# Nanobody design against a Coxiellaceae reactive intermediate/imine deaminase

The target was a reactive intermediate/imine deaminase from a Coxiellaceae bacterium.

Target sequence: MTISSIHTDNAAQPIGPYQQACCFEKILWTSGQIGLHPETGTLTQDPQKQIQQALDNCQAILQAGNSDWQHVIKATLFTTDMTLMPIINDLYTTHLGSHRPARSCVEVSQLPKGACFEIELVAIQNPTN

The site combined helical stretches around P47 and from M82 to N89 with loop residues D46, T80, D81 and C116 and the strand residue E107. The binder was a 119-residue nanobody, numbered sequentially along its chain.

Starting design: QVQLVESGGGLVQAGGSLRLSCAASGSSVKENLMGWYRQAPGKQRELVAAISRKDFTAYADSVKGRFTISRDNAKNTVYLQMNSLKPGDTAVYYCNLTKVGAGGERDYWGQGTQVTVSS

In silico complex, binder last:
């Protein structure tokens, strides 16, 4: 019954007092991911690239935690502009293929660093380690 | 009741410029996701550029730096400025309005305007 942490250099480094993900009893919870570049820590002004980078950061964290998009059970999406949802959905669906986890999406007034998109995931870790 | 009318297409030499216009009626360009799509013969329709309610923009990689989407809310009109045109930009260009509401997404399309880029 131990909470463990996930860290990878292939996703954005934490910019505050949090881990990229925590695990307990084969369940993985990611922190909210915005489109920060894993090497430079910068946030592009291009909204489409922000969304793609946030999703890529999630993919790296899932892999580091012995999981993948097919094992995601809940996704929570935040945007500062709900009319971006068609673009968000296209990029999101590319990662998920046919898998459909439970999902929430809300419009918020602000996100960290002025981002347009943030996502957090809950996933099941693979049983083989 | 939503109608989108594109104009500004035509024949242009490679390296030239065109500006497409999309006049909307029955709905607001200010409050919706507005987009330009294109379809070349034998190909699928693809997104070229989009602009969100809060002016976030998206562009296809093939047009970044060359094309600019904009709108004039007073005229209820969306523009696509196309610079440094290439023969590969030849297509029918369609204006799109996407309403995002509690019941999901609903798309409205114009009839299209032909752009032909000669070498």
């Amino acid at each position: 019954m131990t909470i463990s942490s996930i860290h990878t250099d292939n996703a954005a480094q934490p910019i505050g007092p949090y881990q990229q993900a925590c695990c307990f009893e084969k369940i993985l919870w990611t922190s909210g991911q915005i489109g920060l570049h894993p090497e430079t820590g910068t946030l592009t002004q291009d909204p489409q690239k922000q969304i793609q980078q946030a999703l890529d950061n999630c993919q790296a964290i899932l892999q580091a935690g012995n999981s993948d998009w097919q094992h995601v059970i809940k996704a929570t999406l935040f945007t500062t502009d709900m009319t971006l949802m068609p673009i968000i959905n296209d990029l999101y669906t590319t990662h998920l293929g046919s898998h459909r986890p439970a999902r929430s999406c809300v419009e918020v007034s602000q996100l960290p660093k002025g981002a347009c998109f943030e996502i957090e995931l809950v996933a099941i870790q693979n049983p083989t380690n | 009741q939503v109608q989108l009318v594109e104009s500004g297409g035509g024949l242009v030499q490679a390296g030239g410029s065109l500006r497409l216009s999309c006049a909307a009626s029955g709905s607001s360009v200010k409050e919706n996701l507005m987009g330009w799509y294109r379809q070349a013969p034998g190909k699928q329709r693809e997104l070229v550029a989009a602009i969100s309610r809060k002016d976030f923009t998206a562009y296809a990689d093939s047009v970044k730096g060359r094309f600019t989407i904009s709108r004039d809310n007073a005229k209820n009109t969306v523009y696509l400025q196309m610079n440094s045109l290439k023969p590969g930009d030849t297509a029918v260009y369609y204006c799109n309005l996407t309403k995002v509401g509690a019941g999901g997404e609903r798309d409205y399309w114009g009839q299209g305007t032909q752009v032909t880029v000669s070498s």

All structures and outcomes here came from computer prediction, and none was measured in a lab. Each variant was built on, and compared with, the best design so far, called the baseline. Edited positions always belong to the binder.

## Around the target's D81 and P86

Given S52D, F56V and Y59F, predicted binding dropped sharply. The model could not place this variant with confidence. In the baseline's CDR2, S52 hydrogen-bonded to the target's D81 and lay against L84, while F56 nestled among P47, D81, L84 and C116. Y59 only grazed the target's Q48. An aspartate facing D81 could be repelled, and valine would fill less space than a ring, but the effects could not be separated.

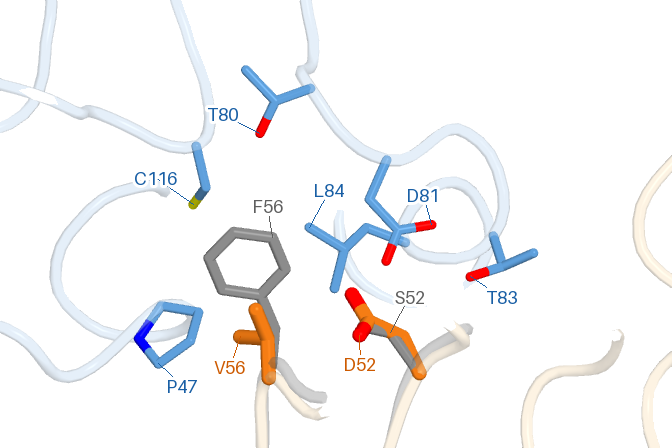
F56V and S52D laid onto the earlier pose near the target's P47, D81, L84 and C116, with old side chains gray, new ones orange and target residues blue. Only one of the repeated predictions is pictured each time, with dashes for its possible hydrogen bonds; the discussion ignores those that don't recur across predictions.

The modelled interface after L33F was plausibly more stable. Leucine at this CDR1 position had rested on the target's P86, whereas phenylalanine also reached T83 and I87. A broad, flat ring probably covered this largely nonpolar helix face better. This variant became the baseline.

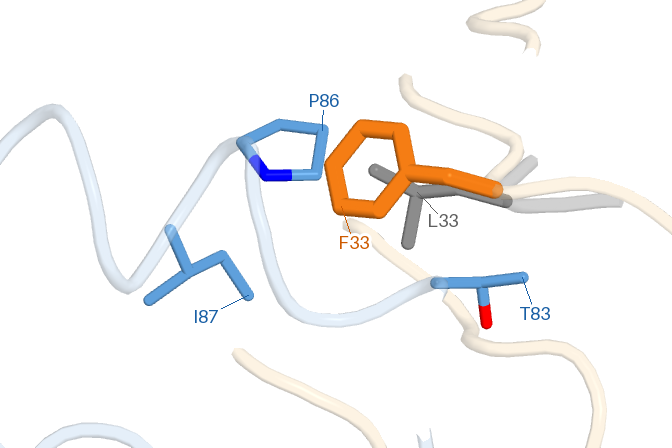
L33F beside the target's T83, P86 and I87.

With F56Y and T57L in place, predicted binding rose. Tyrosine kept the ring's contacts with the target's P47, D81, L84 and C116 and added a hydrogen bond to T80, while L57 merely brushed D46 and P47. The binder's R53 and D61 gained salt bridges to the target's D81 and K49 respectively, and the binder's A58 eased away from Q48. The new hydroxyl was an attractive explanation, though it was never tested alone. Both edits were carried forward.

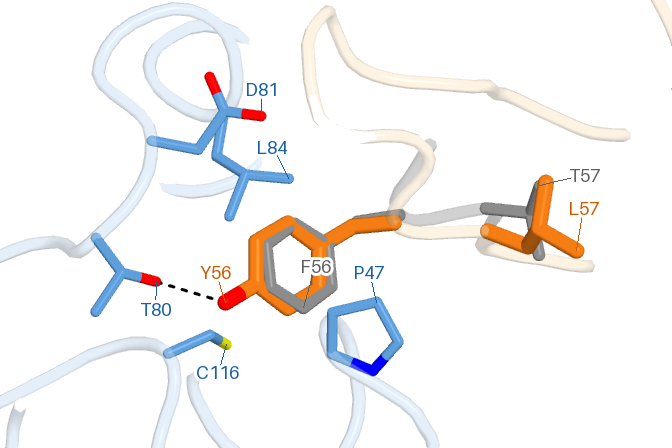
F56Y and T57L with the target's P47, T80, D81, L84 and C116.

Computed binding after F33Y and T98W was on par with that of the baseline. Y33 covered the same target residues as phenylalanine, with no hydrogen bond for its hydroxyl. In CDR3, W98 extended beyond the target's P86 to T83 and M85, but the binder's V100 and E105 lost their hold on M85. The binder's A58 regained Q48, and its D61 lost the bridge to K49. Gains and losses may have cancelled, and neither edit was kept.

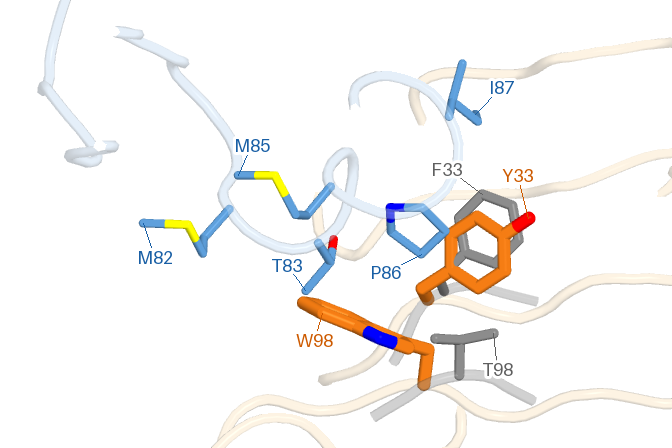
F33Y and T98W along the target's M82, T83, M85, P86 and I87.

When S52D and T98F were applied, the prediction was that contact with the target would weaken greatly. No reliable pose emerged. The baseline's T98 sat on the target's P86, and since an even larger ring had been accommodated there alongside F33Y, suspicion fell on S52D. It would replace a hydrogen bond to the target's D81 with a like charge. The baseline stood.

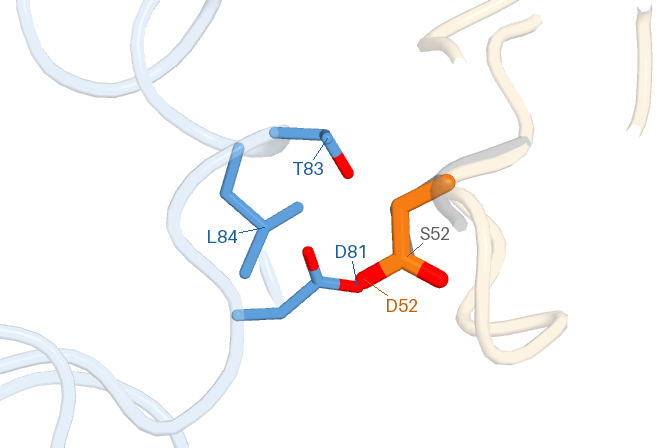
S52D laid onto the earlier pose, next to the target's D81, T83 and L84.

## CDR2 and the target's T80, D81 and E107

K54R, A58I and E105M appeared to improve predicted binding. R54 kept lysine's hydrogen bond to the target's T80 backbone, its own backbone bond to D81 and the salt bridge to E107, and it also leaned on T80. I58 settled against the target's P47, Q48 and I87, which alanine had hardly reached. M105 stayed on the target's M85 and P86 but gave up glutamate's hydrogen bond to N89. Fuller packing may have outweighed that loss, although no single edit could be credited. All three entered the baseline.

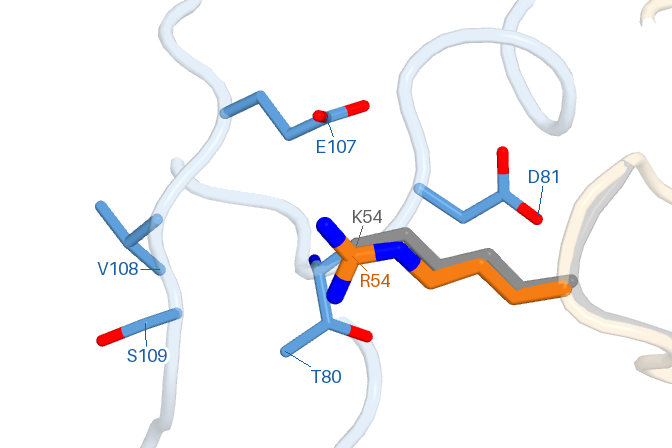
K54R near the target's T80, D81, E107, V108 and S109.

Given R53Q, R54S and L57E, computed binding dropped steeply. The baseline's R53 had formed salt bridges with the target's D81 and E107 and backbone hydrogen bonds with D81 and T83, with R54 also engaging E107. The variant adopted another pose, in which Q53 skimmed the target's D90 and T94, S54 hydrogen-bonded to D90, and E57 had no lasting contact. Removing both positive charges and adding a negative one probably suited this acidic patch poorly. The edits were discarded.

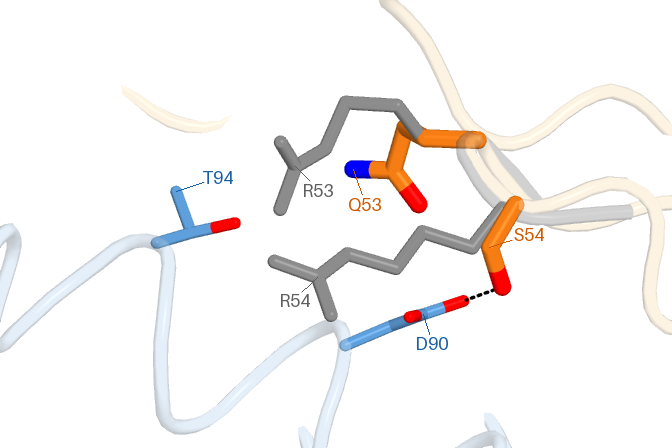
R54S and R53Q near the target's D90 and T94, with the old binder laid onto the new pose.

## The P47 and L84 pocket and the neighboring helix

The modelled interface after Y56D and L57I was plausibly far less stable. Neither new residue held a steady contact, and the pose shifted. The binder's R53 lost its backbone bond to D81, and R54 let go of T80. Leucine 57 had barely met the target, so losing the tyrosine was the likelier cause: aspartate is short, charged and ill matched to a pocket lined by the target's P47, L84 and acidic D81. The baseline was retained.

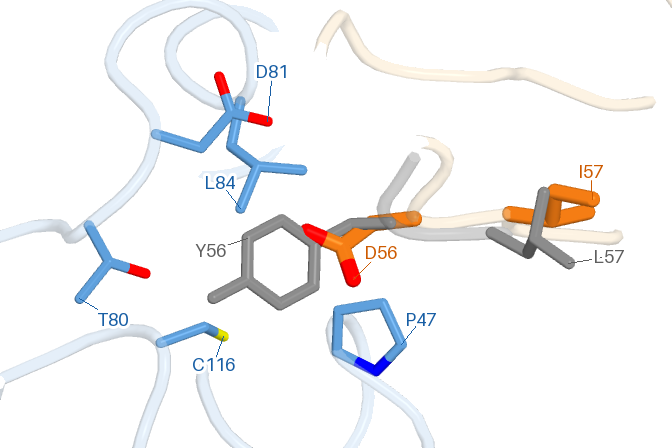
Y56D and L57I with the target's P47, T80, D81, L84 and C116.

With F33H, Y56R and V100I in place, predicted binding fell a long way. The nanobody docked differently, and none of the new side chains engaged the target consistently. Gone were F33 on the target's helix, Y56 in the pocket and V100 against the target's M85. Swapping both rings for more polar groups may have removed too much nonpolar contact at once, and the variant was set aside.

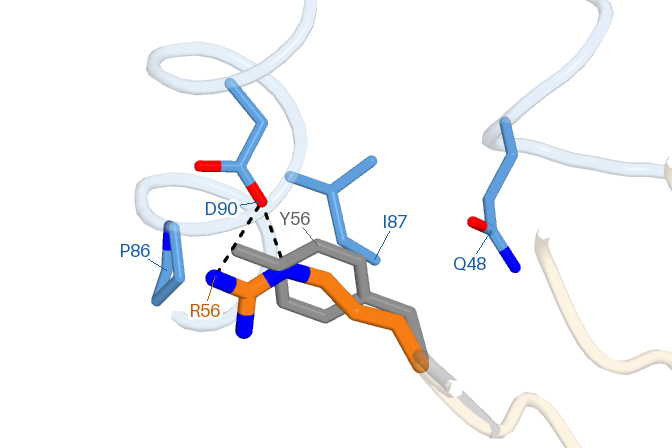
Y56R with the target's Q48, P86, I87 and D90, the old binder laid onto the new pose.

Computed binding after F33L alone was worse than that of the baseline. Leucine now reached the target's T83, P86 and I87 just as phenylalanine did, and the binder's V100 picked up P86, so the contacts did not explain the decline. The ring may simply have covered those residues more fully. The result agreed with the earlier L33F comparison, and F33 stayed.

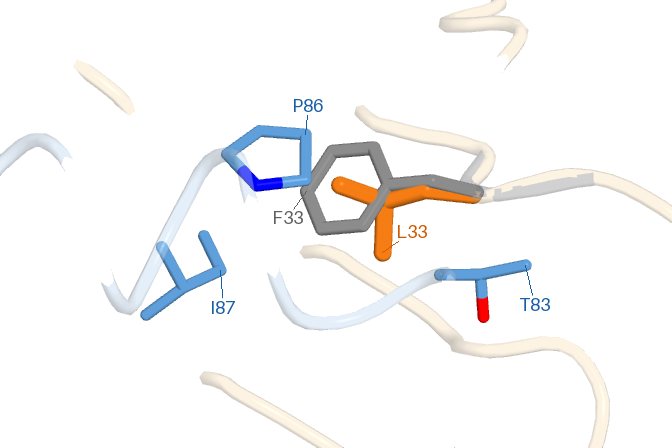
F33L against the target's T83, P86 and I87.

When F33L, T98A and R106I were applied, contact with the target was expected to weaken. L33 again kept the same partners, but A98 only grazed the target's P86, where threonine had packed. Position 106 had no stable contact before or after. The binder's R54 also lost its packing on T80 and its salt bridge to E107. Because F33L alone had already cost something, the other edits' share was unclear. None was adopted.

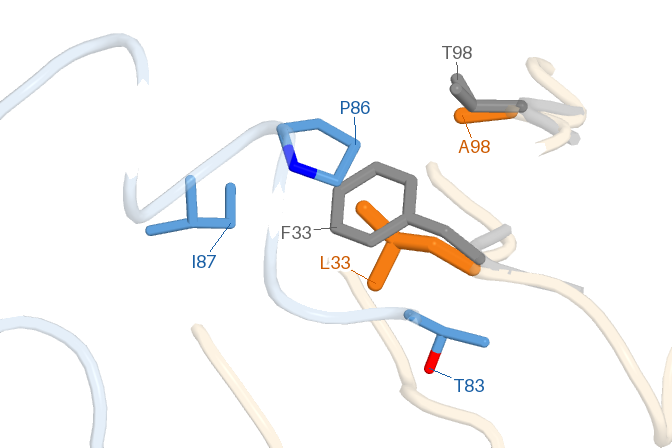
F33L and T98A by the target's T83, P86 and I87.

## The CDR2 loop and its CDR1 neighbors

R54N appeared to impair predicted binding. Asparagine preserved the hydrogen bonds to the target's T80 and D81 and still lay against D81, but it lost the E107 salt bridge and the packing on T80. This isolated edit suggested that length and positive charge mattered beyond the hydrogen bonds. R54 was kept.

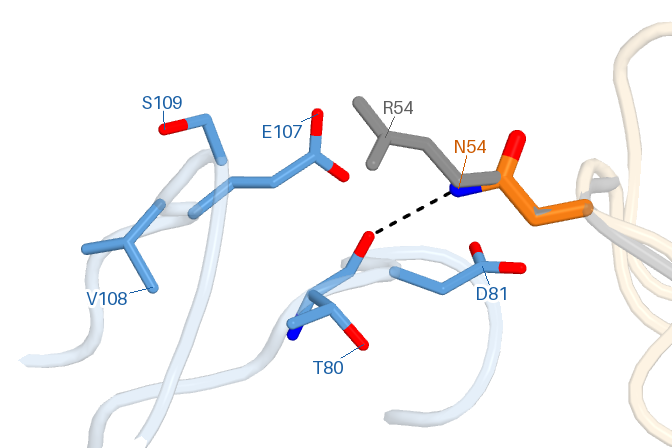
R54N near the target's T80, D81, E107, V108 and S109.

Given F33L and Y56Q, modelled binding dropped heavily. Q56 still touched the target's P47 and L84 but lost D81, C116 and the hydrogen bond to T80, and the binder's R53 lost its backbone bond to D81. L33 and V100 behaved as with F33L alone. Since that edit had caused a smaller decline, the extra damage pointed to Y56Q, whose flexible amide apparently could not stand in for a ring. The baseline was unchanged.

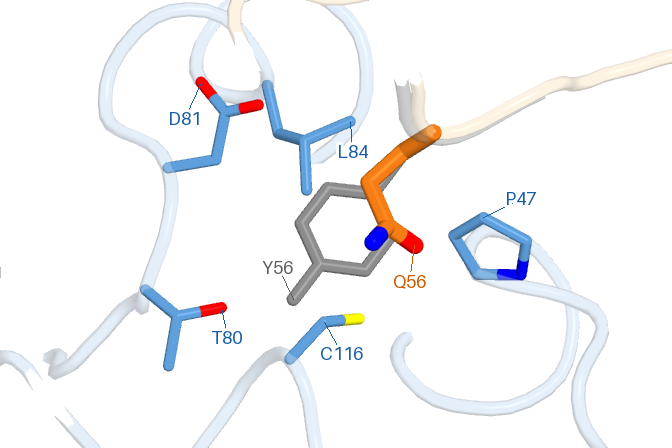
Y56Q among the target's P47, T80, D81, L84 and C116.

The predicted interface after R54T, L57I and Y59H was plausibly less stable. In a different pose, T54 rested on the target's D90, away from T80, D81 and E107. Positions 57 and 59, which had only skirted the target's P47 and Q48, made no persistent contact. Losing the arginine was the likeliest cause, though not an isolated one, and the edits were dropped.

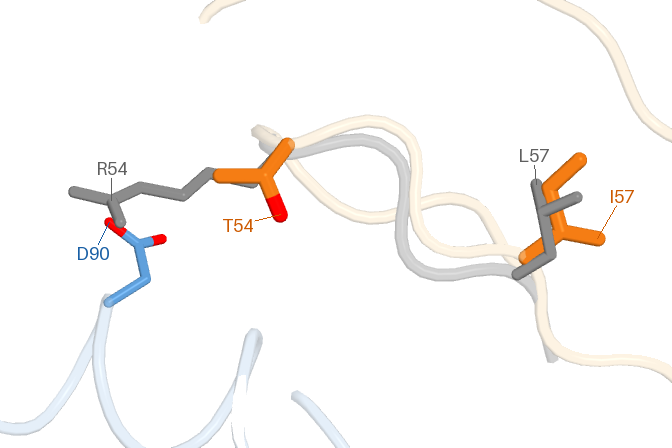
R54T and L57I with the target's D90, the old binder laid onto the new pose.

With F33Q and R53H in place, computed binding fell drastically. The model found no convincing placement. Glutamine removed the ring from the target's T83, P86 and I87, and histidine, shorter and mostly neutral, would be unlikely to reproduce arginine's salt bridges to D81 and E107. Either loss could have been responsible, and neither edit was taken up.

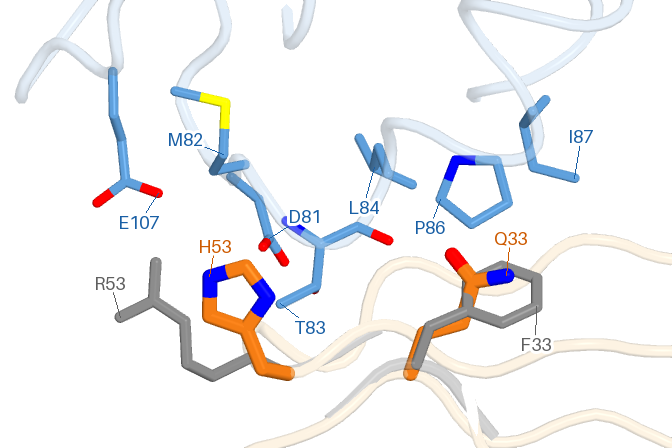
F33Q and R53H laid onto the earlier pose, near the target's D81, T83, P86, I87 and E107.

Predicted binding after E31L, S52N and R54N was far worse than that of the baseline. The pose changed: N52 bonded to the target's Q48 instead of D81, N54 bonded to D90, and L31 lost glutamate's faint touch on T83. R54N alone had kept its place at T80 and D81, so the other edits probably contributed, perhaps because asparagine fitted poorly where serine had sat. This variant was not kept either.

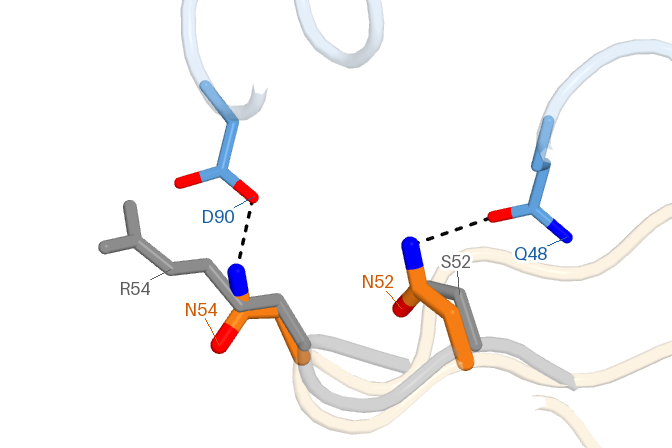
R54N and S52N near the target's Q48 and D90, with the old binder laid onto the new pose.

## What the target wants from a binder

The best design overall carried L33F, K54R, F56Y, T57L, A58I and E105M. It had a confidently modelled interface and was predicted to bind far better than the start.

Final design: QVQLVESGGGLVQAGGSLRLSCAASGSSVKENFMGWYRQAPGKQRELVAAISRRDYLIYADSVKGRFTISRDNAKNTVYLQMNSLKPGDTAVYYCNLTKVGAGGMRDYWGQGTQVTVSS

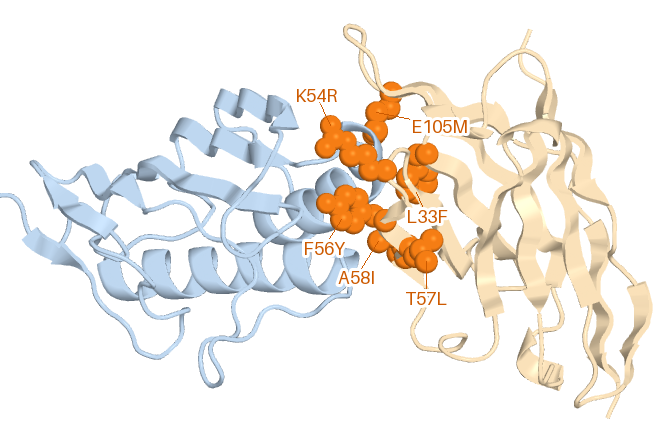
The whole final complex, with the target pale blue, the binder pale orange and side chains that differ from the start as orange spheres.

The predictions favored a CDR2 matched to the target's acidic patch: a small serine at 52 bonding to D81, and long, positive side chains at 53 and 54 reaching D81 and E107. They also favored an aromatic ring at 33 over the target's T83, P86 and I87, and another at 56 among P47, L84 and C116, where tyrosine could bond to T80.

The binder's I58, V100 and M105 supplied nonpolar packing around these, with T98 on the target's P86 and framework K64 paired with D46, though their individual value was not established. The predictions argued against aspartate or asparagine at 52, shorter neutral residues at 53 or 54, and nonaromatic residues at 33 or 56. Much of that evidence came from combined edits, and it was most direct for keeping F33 and R54.